User: The target is antibiotic biosynthesis monooxygenase from Gordonia.

Target sequence: MAFYAWTQNVPITAEIYDEIDARIGTTPMPGLIVHLTIEHPDKSIGYLDVWESQEACDKAVDAVVHPAVHPVLAARGIHPPGEPPRMPTTVLDVRFGDGTTVRPT

Starting minibinder: MAVKLSPEERRIVFAIIAAYLNANGIDASGLRTKEDFIEFFRKHRIKAWFNFRDEDEPEGDSFYEVKGSDFAN

This is the structural model for those sequences.
Amino acid sequence: MAFYAWTQNVPITAEIYDEIDARIGTTPMPGLIVHLTIEHPDKSIGYLDVWESQEACDKAVDAVVHPAVHPVLAARGIHPPGEPPRMPTTVLDVRFGDGTTVRPT
Amino acid sequence: MAVKLSPEERRIVFAIIAAYLNANGIDASGLRTKEDFIEFFRKHRIKAWFNFRDEDEPEGDSFYEVKGSDFAN
């Protein structure tokens, strides 16, 4: 299948991320394959997401992720003008260290 | 329900993860299996949410969540 993959740098702290994550809890997000959260050396947050499709991602973001994010930020007086940009990850050709190659489409 | 991945699709997903980590200065070379990545994430300040199963696994929920005190420790 052709994955919908992207990275994002989010100007929030690990504490804010943890509260958002706690609000999401175990709410199902159909089509999510992987979500990673890392903490950068400057203490900002980085995401990697891989989804079955952009449609699945957009539905879950609207229904699950944004409703969890907005109350956490509002409680702290944080009112961003918009979501940080998603940086699409398009995999056209993957070469492994053993010499094999994969085309995801 | 977990997303069913073929062996090739799984390798692509793990390659994407490893590339992201390496690009951010986190050496993920040598990790091969889901269990390798889960153990690695627990040892590093990485939180992860997996929602896929291998195509050749028995039917069932293979949803994995690696969180807790990873950022706090």
């Amino acid at each position: 299948m052709a994955f919908y993959a992207w990275t994002q740098n989010v100007p929030i702290t690990a504490e804010i991320y943890d509260e958002i994550d706690a609000r999401i809890g175990t709410t199902p997000m159909p089509g999510l394959i992987v979500h990673l959260t890392i903490e950068h050396p400057d203490k900002s947050i980085g995401y990697l997401d891989v989804w079955e499709s952009q449609e699945a991602c957009d539905k879950a973001v609207d229904a699950v992720v944004h409703p969890a994010v907005h109350p956490v930020l509002a409680a702290r007086g944080i009112h961003p003008p918009g979501e940080p940009p998603r940086m699409p990850t398009t995999v056209l050709d993957v070469r492994f260290g053993d010499g094999t190659t994969v085309r995801p489409t | 329900m977990a997303v069913k991945l073929s062996p090739e699709e799984r390798r692509i997903v793990f390659a994407i993860i490893a590339a992201y980590l390496n690009a951010n200065g986190i050496d993920a070379s040598g990790l091969r299996t889901k269990e390798d990545f889960i153990e690695f994430f627990r040892k590093h300040r990485i939180k992860a949410w997996f929602n896929f199963r291998d195509e050749d696994e028995p039917e069932g929920d293979s949803f994995y969540e690696v969180k807790g005190s990873d950022f706090a420790n």

Reply: All structures and binding changes here are computed predictions, not laboratory measurements.

User: What does Tyr20Glu do in the binder's first helix?

Reply: It ranks about the same, so the starting design remains the template. Tyrosine lies against target Thr7, Ile38, Tyr47 and Leu48 and hydrogen-bonds to the Tyr47 backbone. Glutamate keeps only Thr7 and Leu48, but new hydrogen bonds elsewhere, including binder Asn24 to target His40, may compensate.

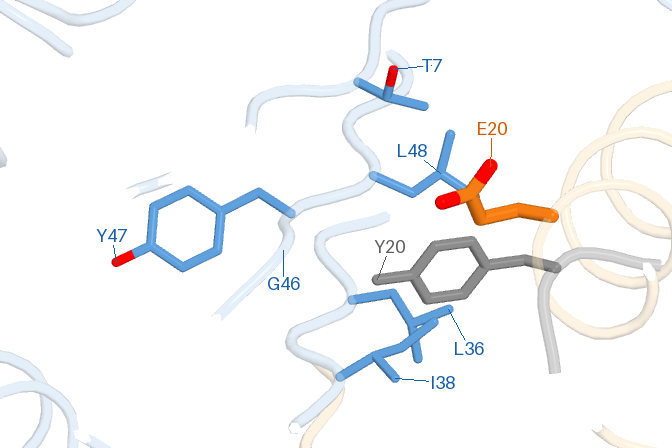
Tyr20Glu, with the old side chain gray, the new one orange, and target residues including Thr7, Ile38, Tyr47 and Leu48 blue. Each close-up shows one of several predicted models, with close polar atoms joined by dashes; the discussion ignores those that don't recur across predictions.

User: And Lys67Arg, in a binder loop?

Reply: Predicted binding is essentially unchanged. Either positive side chain forms a salt bridge with target Asp21. Arginine adds a hydrogen bond to the target's Gly25 backbone, without evident benefit.

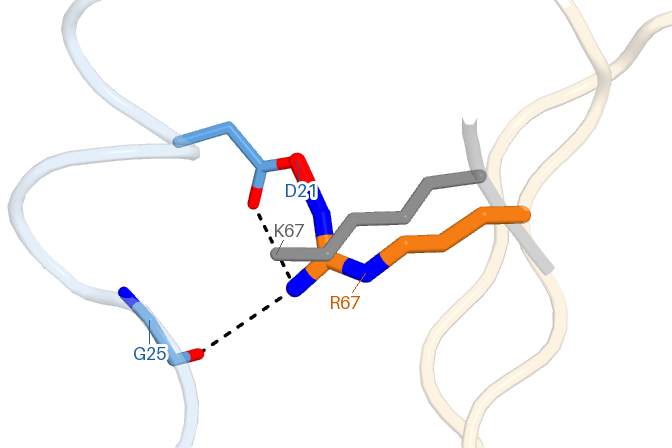
Lys67Arg beside target Asp21 and Gly25.

User: What about Glu9Asp in the first helix?

Reply: The ranking holds steady. The shorter acid still hydrogen-bonds to the backbone of target Met1 and rests against Met1 and Phe3.

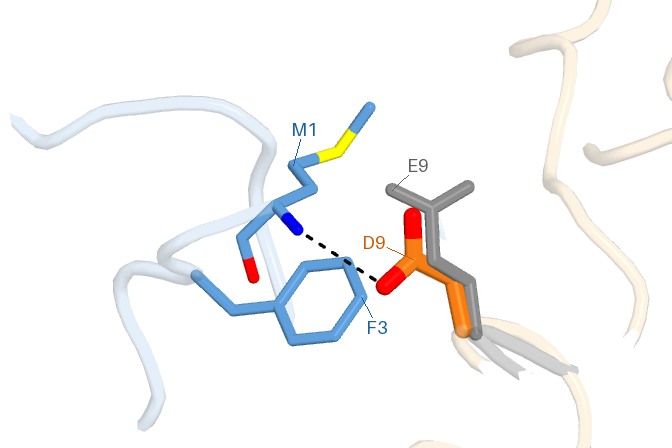
Glu9Asp with target Met1 and Phe3.

User: How does the loop mutation Asn51Trp fare?

Reply: It ranks level with the template. Asparagine's hydrogen bond to the backbone of target Leu32 disappears, while the main-chain bond with target Ile33, which needs no particular side chain, survives.

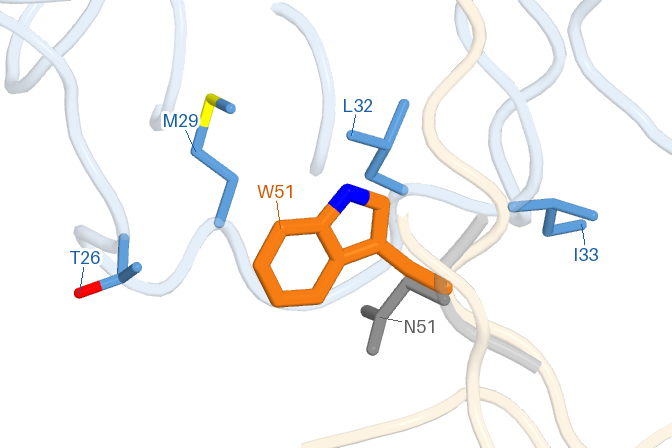
Asn51Trp near target Leu32 and Ile33.

User: What happens with Tyr20Thr?

Reply: This mutation is predicted to weaken binding. Of tyrosine's target partners, threonine keeps only Leu48, and binder Ile17 loses touch with target Leu36 and Leu48. Ile17 does that with glutamate too, so threonine's shorter reach is the likelier cause.

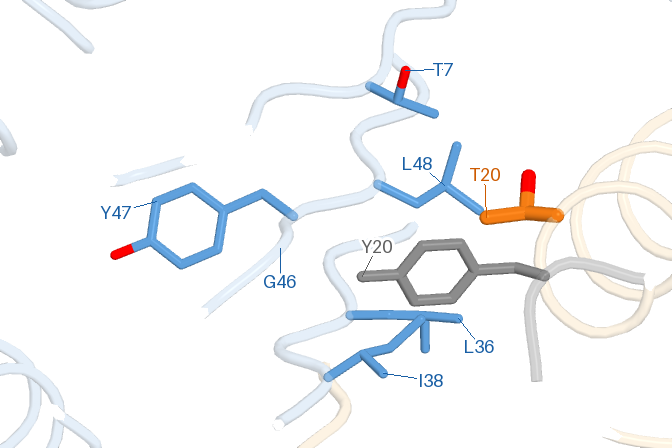
Tyr20Thr among target Thr7, Leu36, Ile38, Tyr47 and Leu48.

User: And Val3Ile, in the first strand?

Reply: The modelled interface is about as good as before. Both branched hydrophobic residues meet target Gly31, Ile33 and Glu52, and the extra carbon finds no new partner.

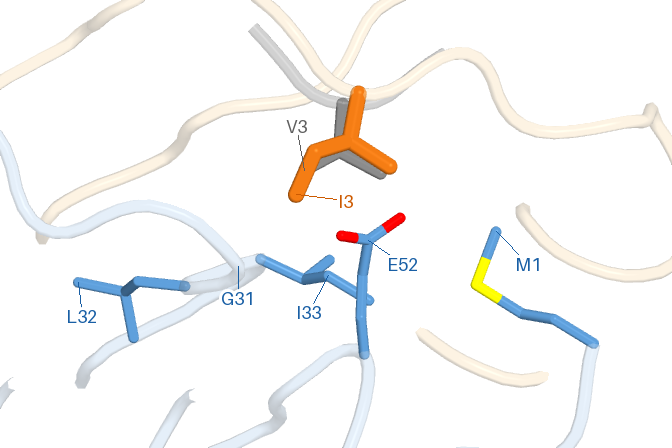
Val3Ile with target Gly31, Ile33 and Glu52.

User: What does Glu9Ala do?

Reply: It leaves the ranking much the same. Alanine gives up the hydrogen bond and packing with target Met1 and only grazes Phe3, suggesting that glutamate's contacts contribute little.

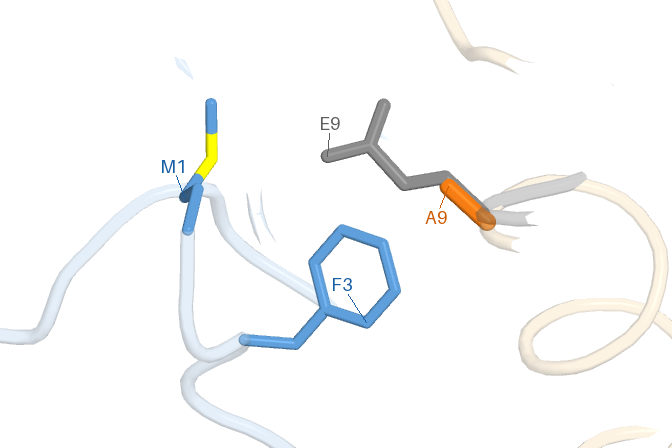
Glu9Ala beside target Met1 and Phe3.

User: How about Trp49Ser, in the second strand?

Reply: Predicted binding hardly moves. The ring's contacts with target Thr26 and Leu32 vanish, but the backbone pairing with target His35 remains, and binder Val3 picks up target Met1. The large ring appears dispensable.

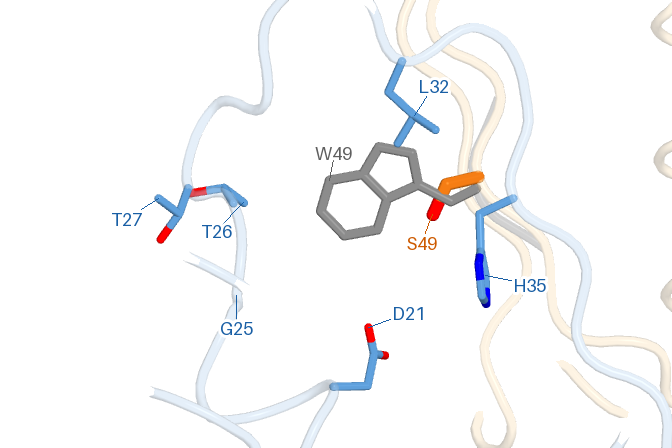
Trp49Ser near target Thr26, Leu32 and His35.

User: And Asn51Val?

Reply: This step also ties with the template. Valine trades the hydrogen bond to target Leu32 for nonpolar contact with it, while keeping the backbone pairing with target Ile33.

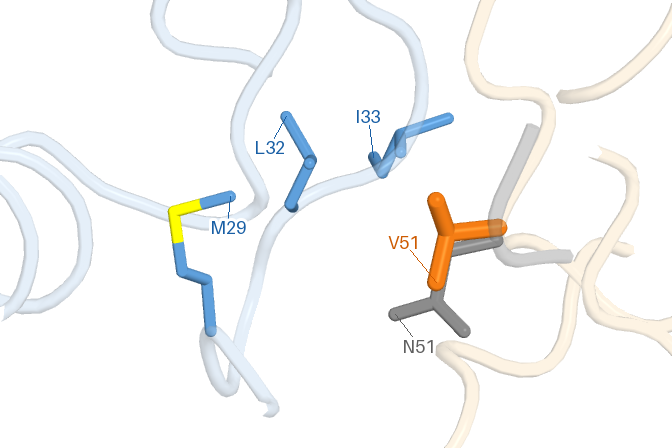
Asn51Val with target Met29, Leu32 and Ile33.

User: What comes of Leu21Phe in the first helix?

Reply: The modelled interface deteriorates sharply. Leucine only brushes target Leu36 and Ile38, whereas phenylalanine presses against both. Meanwhile binder Ile17 loses target Leu36, and binder Tyr20 loses its packing and hydrogen bond with target Tyr47. The rigid ring probably crowds its neighbours out of place.

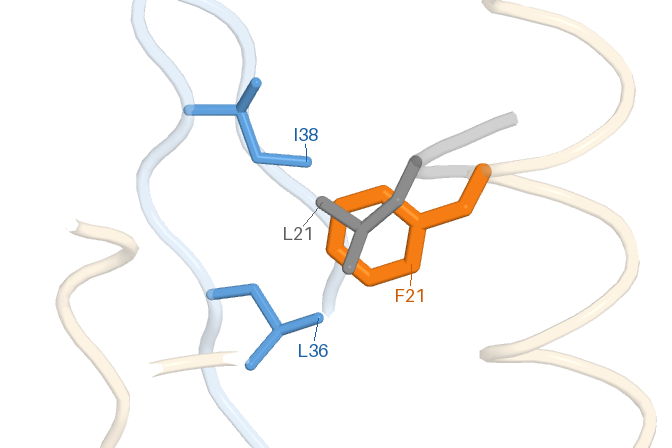
Leu21Phe beside target Leu36 and Ile38.

User: What about Lys47Arg in the second strand?

Reply: It is predicted to strengthen binding, and this design becomes the template. Both residues lie against target Tyr17, form a salt bridge with Asp18 and pair with the Thr37 backbone. Binder Ile46 now also touches target Leu36. Arginine's flat, charged guanidinium may suit the aromatic and acidic pair better, though the contacts alone do not settle this.

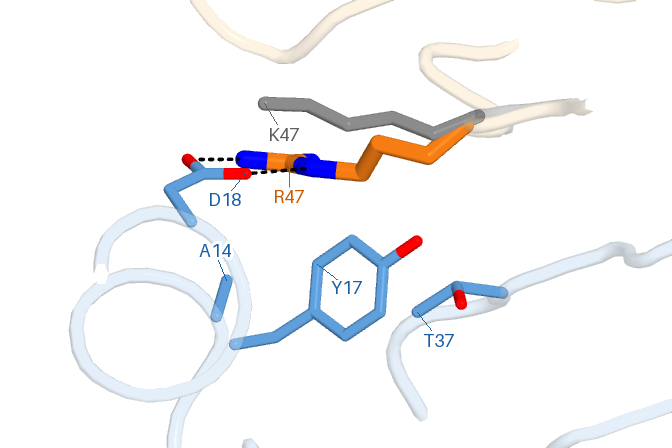
Lys47Arg with target Ala14, Tyr17, Asp18 and Thr37.

User: How does Ile12Glu, in the first helix, compare with that template?

Reply: It ranks about equally. Isoleucine touches target Phe3 and Val102, and glutamate retains only Phe3. Tolerance of a charge suggests a partly exposed position.

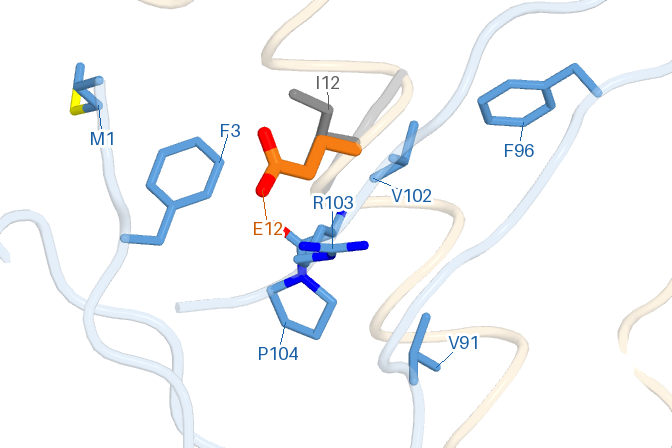
Ile12Glu near target Phe3 and Val102.

User: And Trp49Val?

Reply: The modelled interface improves, so Val49 joins Arg47 in the template. In the Arg47 design, tryptophan contacts target Ile24, Met29 and Leu32. Valine keeps just Leu32 and the backbone bond with target His35. Elsewhere, binder Val3 gains target Met1, while binder Ile12 and Ile46 lose target Val102 and Leu36, respectively. Valine's preference for strands may help, since shedding the ring with serine brings no gain on the earlier template.

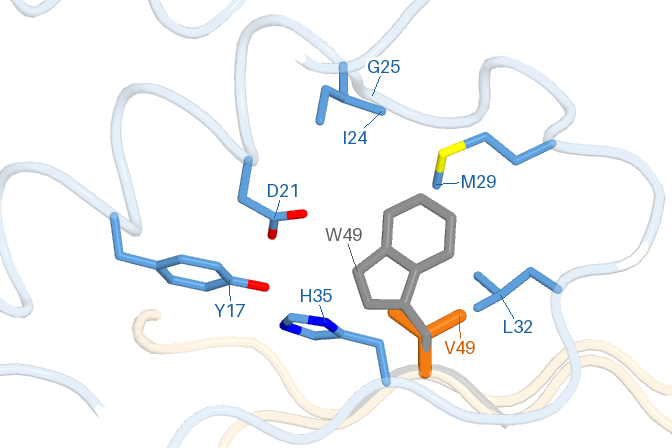
Trp49Val among target Ile24, Met29, Leu32 and His35.

User: What does Glu8Met do in the first helix?

Reply: Predicted binding stays about level. Glutamate has no stable target partner, while methionine reaches target Phe96 and Val102, and binder Arg11 also meets Phe96. Covering this hydrophobic patch seems to add little.

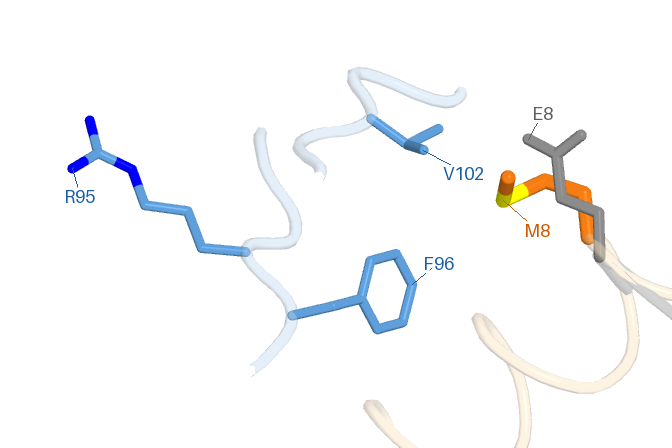
Glu8Met with target Arg95, Phe96 and Val102.

User: How about Tyr20Ser?

Reply: It ranks worse. Serine touches only target Leu48, giving up Thr7, Ile38 and Tyr47, and binder Ile16 and Ile17 lose target Leu48 and Leu36, respectively. Like threonine, it seems too short to span the target's sheet, whereas tyrosine and glutamate both reach Thr7.

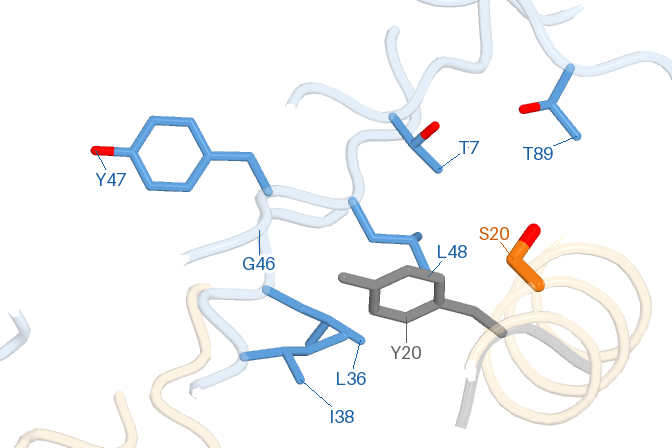
Tyr20Ser among target Thr7, Leu36, Ile38, Tyr47 and Leu48.

User: What happens with Val49Tyr?

Reply: Binding is predicted to weaken. Tyrosine keeps valine's contact with target Leu32 and backbone bond with His35, but binder Arg47 stops packing against target Thr37. As with tryptophan, a bulky ring may alter how this strand sits.

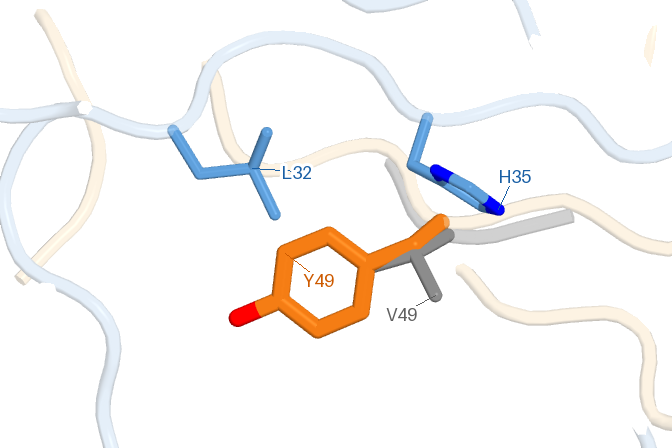
Val49Tyr beside target Leu32 and His35.

User: And Val49Met?

Reply: There is no appreciable change in rank, so valine stays. Methionine preserves the backbone bond and extends the packing from target Leu32 to Met29 and His35. A longer side chain seems acceptable when it is flexible.

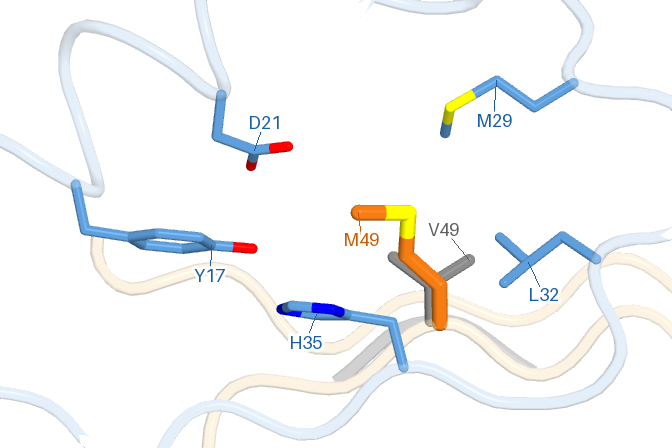
Val49Met with target Met29, Leu32 and His35.

User: What about Val49Gln?

Reply: It ranks alongside the template. Glutamine leans on target His35 instead of Leu32 and retains the backbone pairing, so this position apparently need not be hydrophobic.

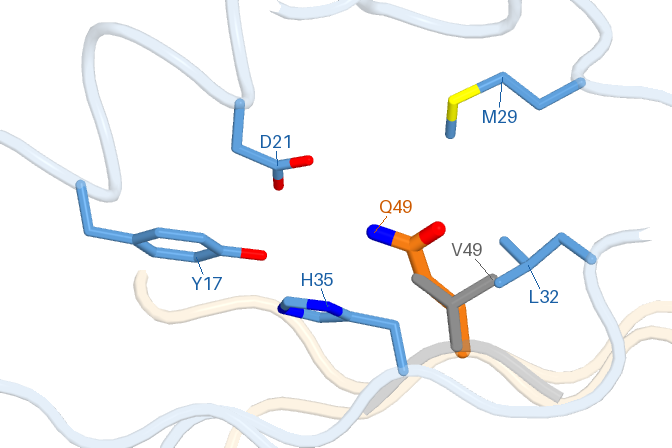
Val49Gln near target Met29, Leu32 and His35.

User: What does the reversal Arg47Lys do?

Reply: The modelled interface deteriorates, and arginine stays. Lysine keeps the contact with target Tyr17, the Asp18 salt bridge and the Thr37 backbone bond, but loses arginine's packing against Thr37. Arginine thus ranks better with either tryptophan or valine at binder position 49, suggesting that its shape matters beyond its charge.

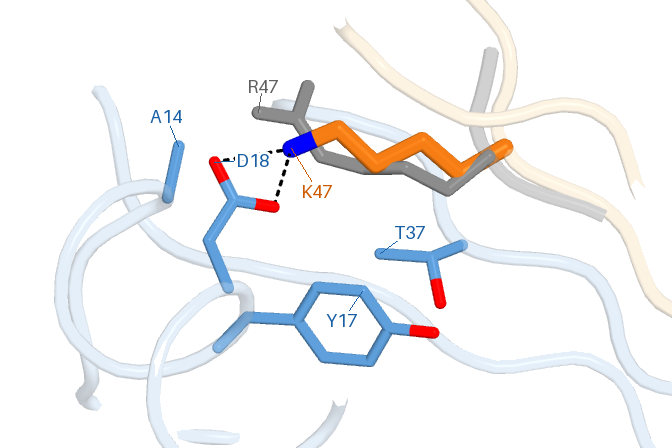
Arg47Lys with target Ala14, Tyr17, Asp18 and Thr37.

User: Which design ranks best overall, and what does this target want from a binder?

Reply: The best is Lys47Arg+Trp49Val, which ranks far better than the start and has a confidently predicted interface.

Final sequence: MAVKLSPEERRIVFAIIAAYLNANGIDASGLRTKEDFIEFFRKHRIRAVFNFRDEDEPEGDSFYEVKGSDFAN

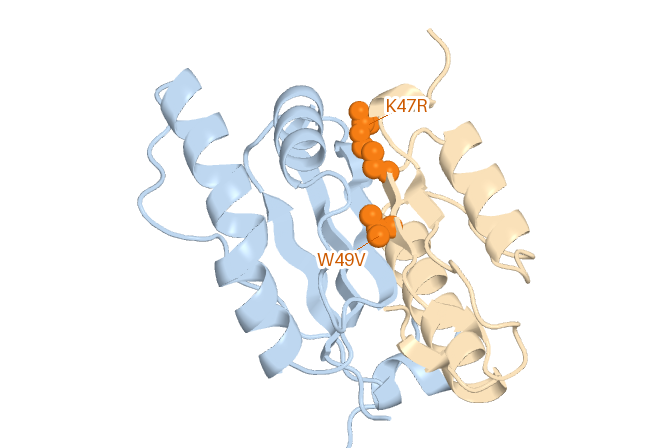
The final complex, with the target pale blue, the binder pale orange and the Lys47Arg+Trp49Val side chains as orange spheres.

The predictions favor a binder that pairs with the target's strand, using the backbone of binder positions 47, 49 and 51 against target Thr37, His35 and Ile33. At binder position 47 they prefer arginine to lysine, facing target Tyr17 and Asp18. At 49 they favor valine, with methionine or glutamine comparable, over tryptophan or tyrosine.

Beside that strand, binder Val13, Ile16, Ile17, Phe41, Phe50 and Phe52 cover a hydrophobic surface formed by target Phe3, Ile33, Val34, Leu36 and Leu48, although no step tests those binder residues. Binder position 20 does best with a long side chain, tyrosine or glutamate, and position 21 with leucine rather than phenylalanine. Binder positions 3, 8, 9, 12, 51 and 67 tolerate the mutations tried, and added contacts there bring no clear predicted gain.

The predictions argue against serine or threonine at binder position 20, bulky aromatic rings at 49 and, most strongly, phenylalanine at 21.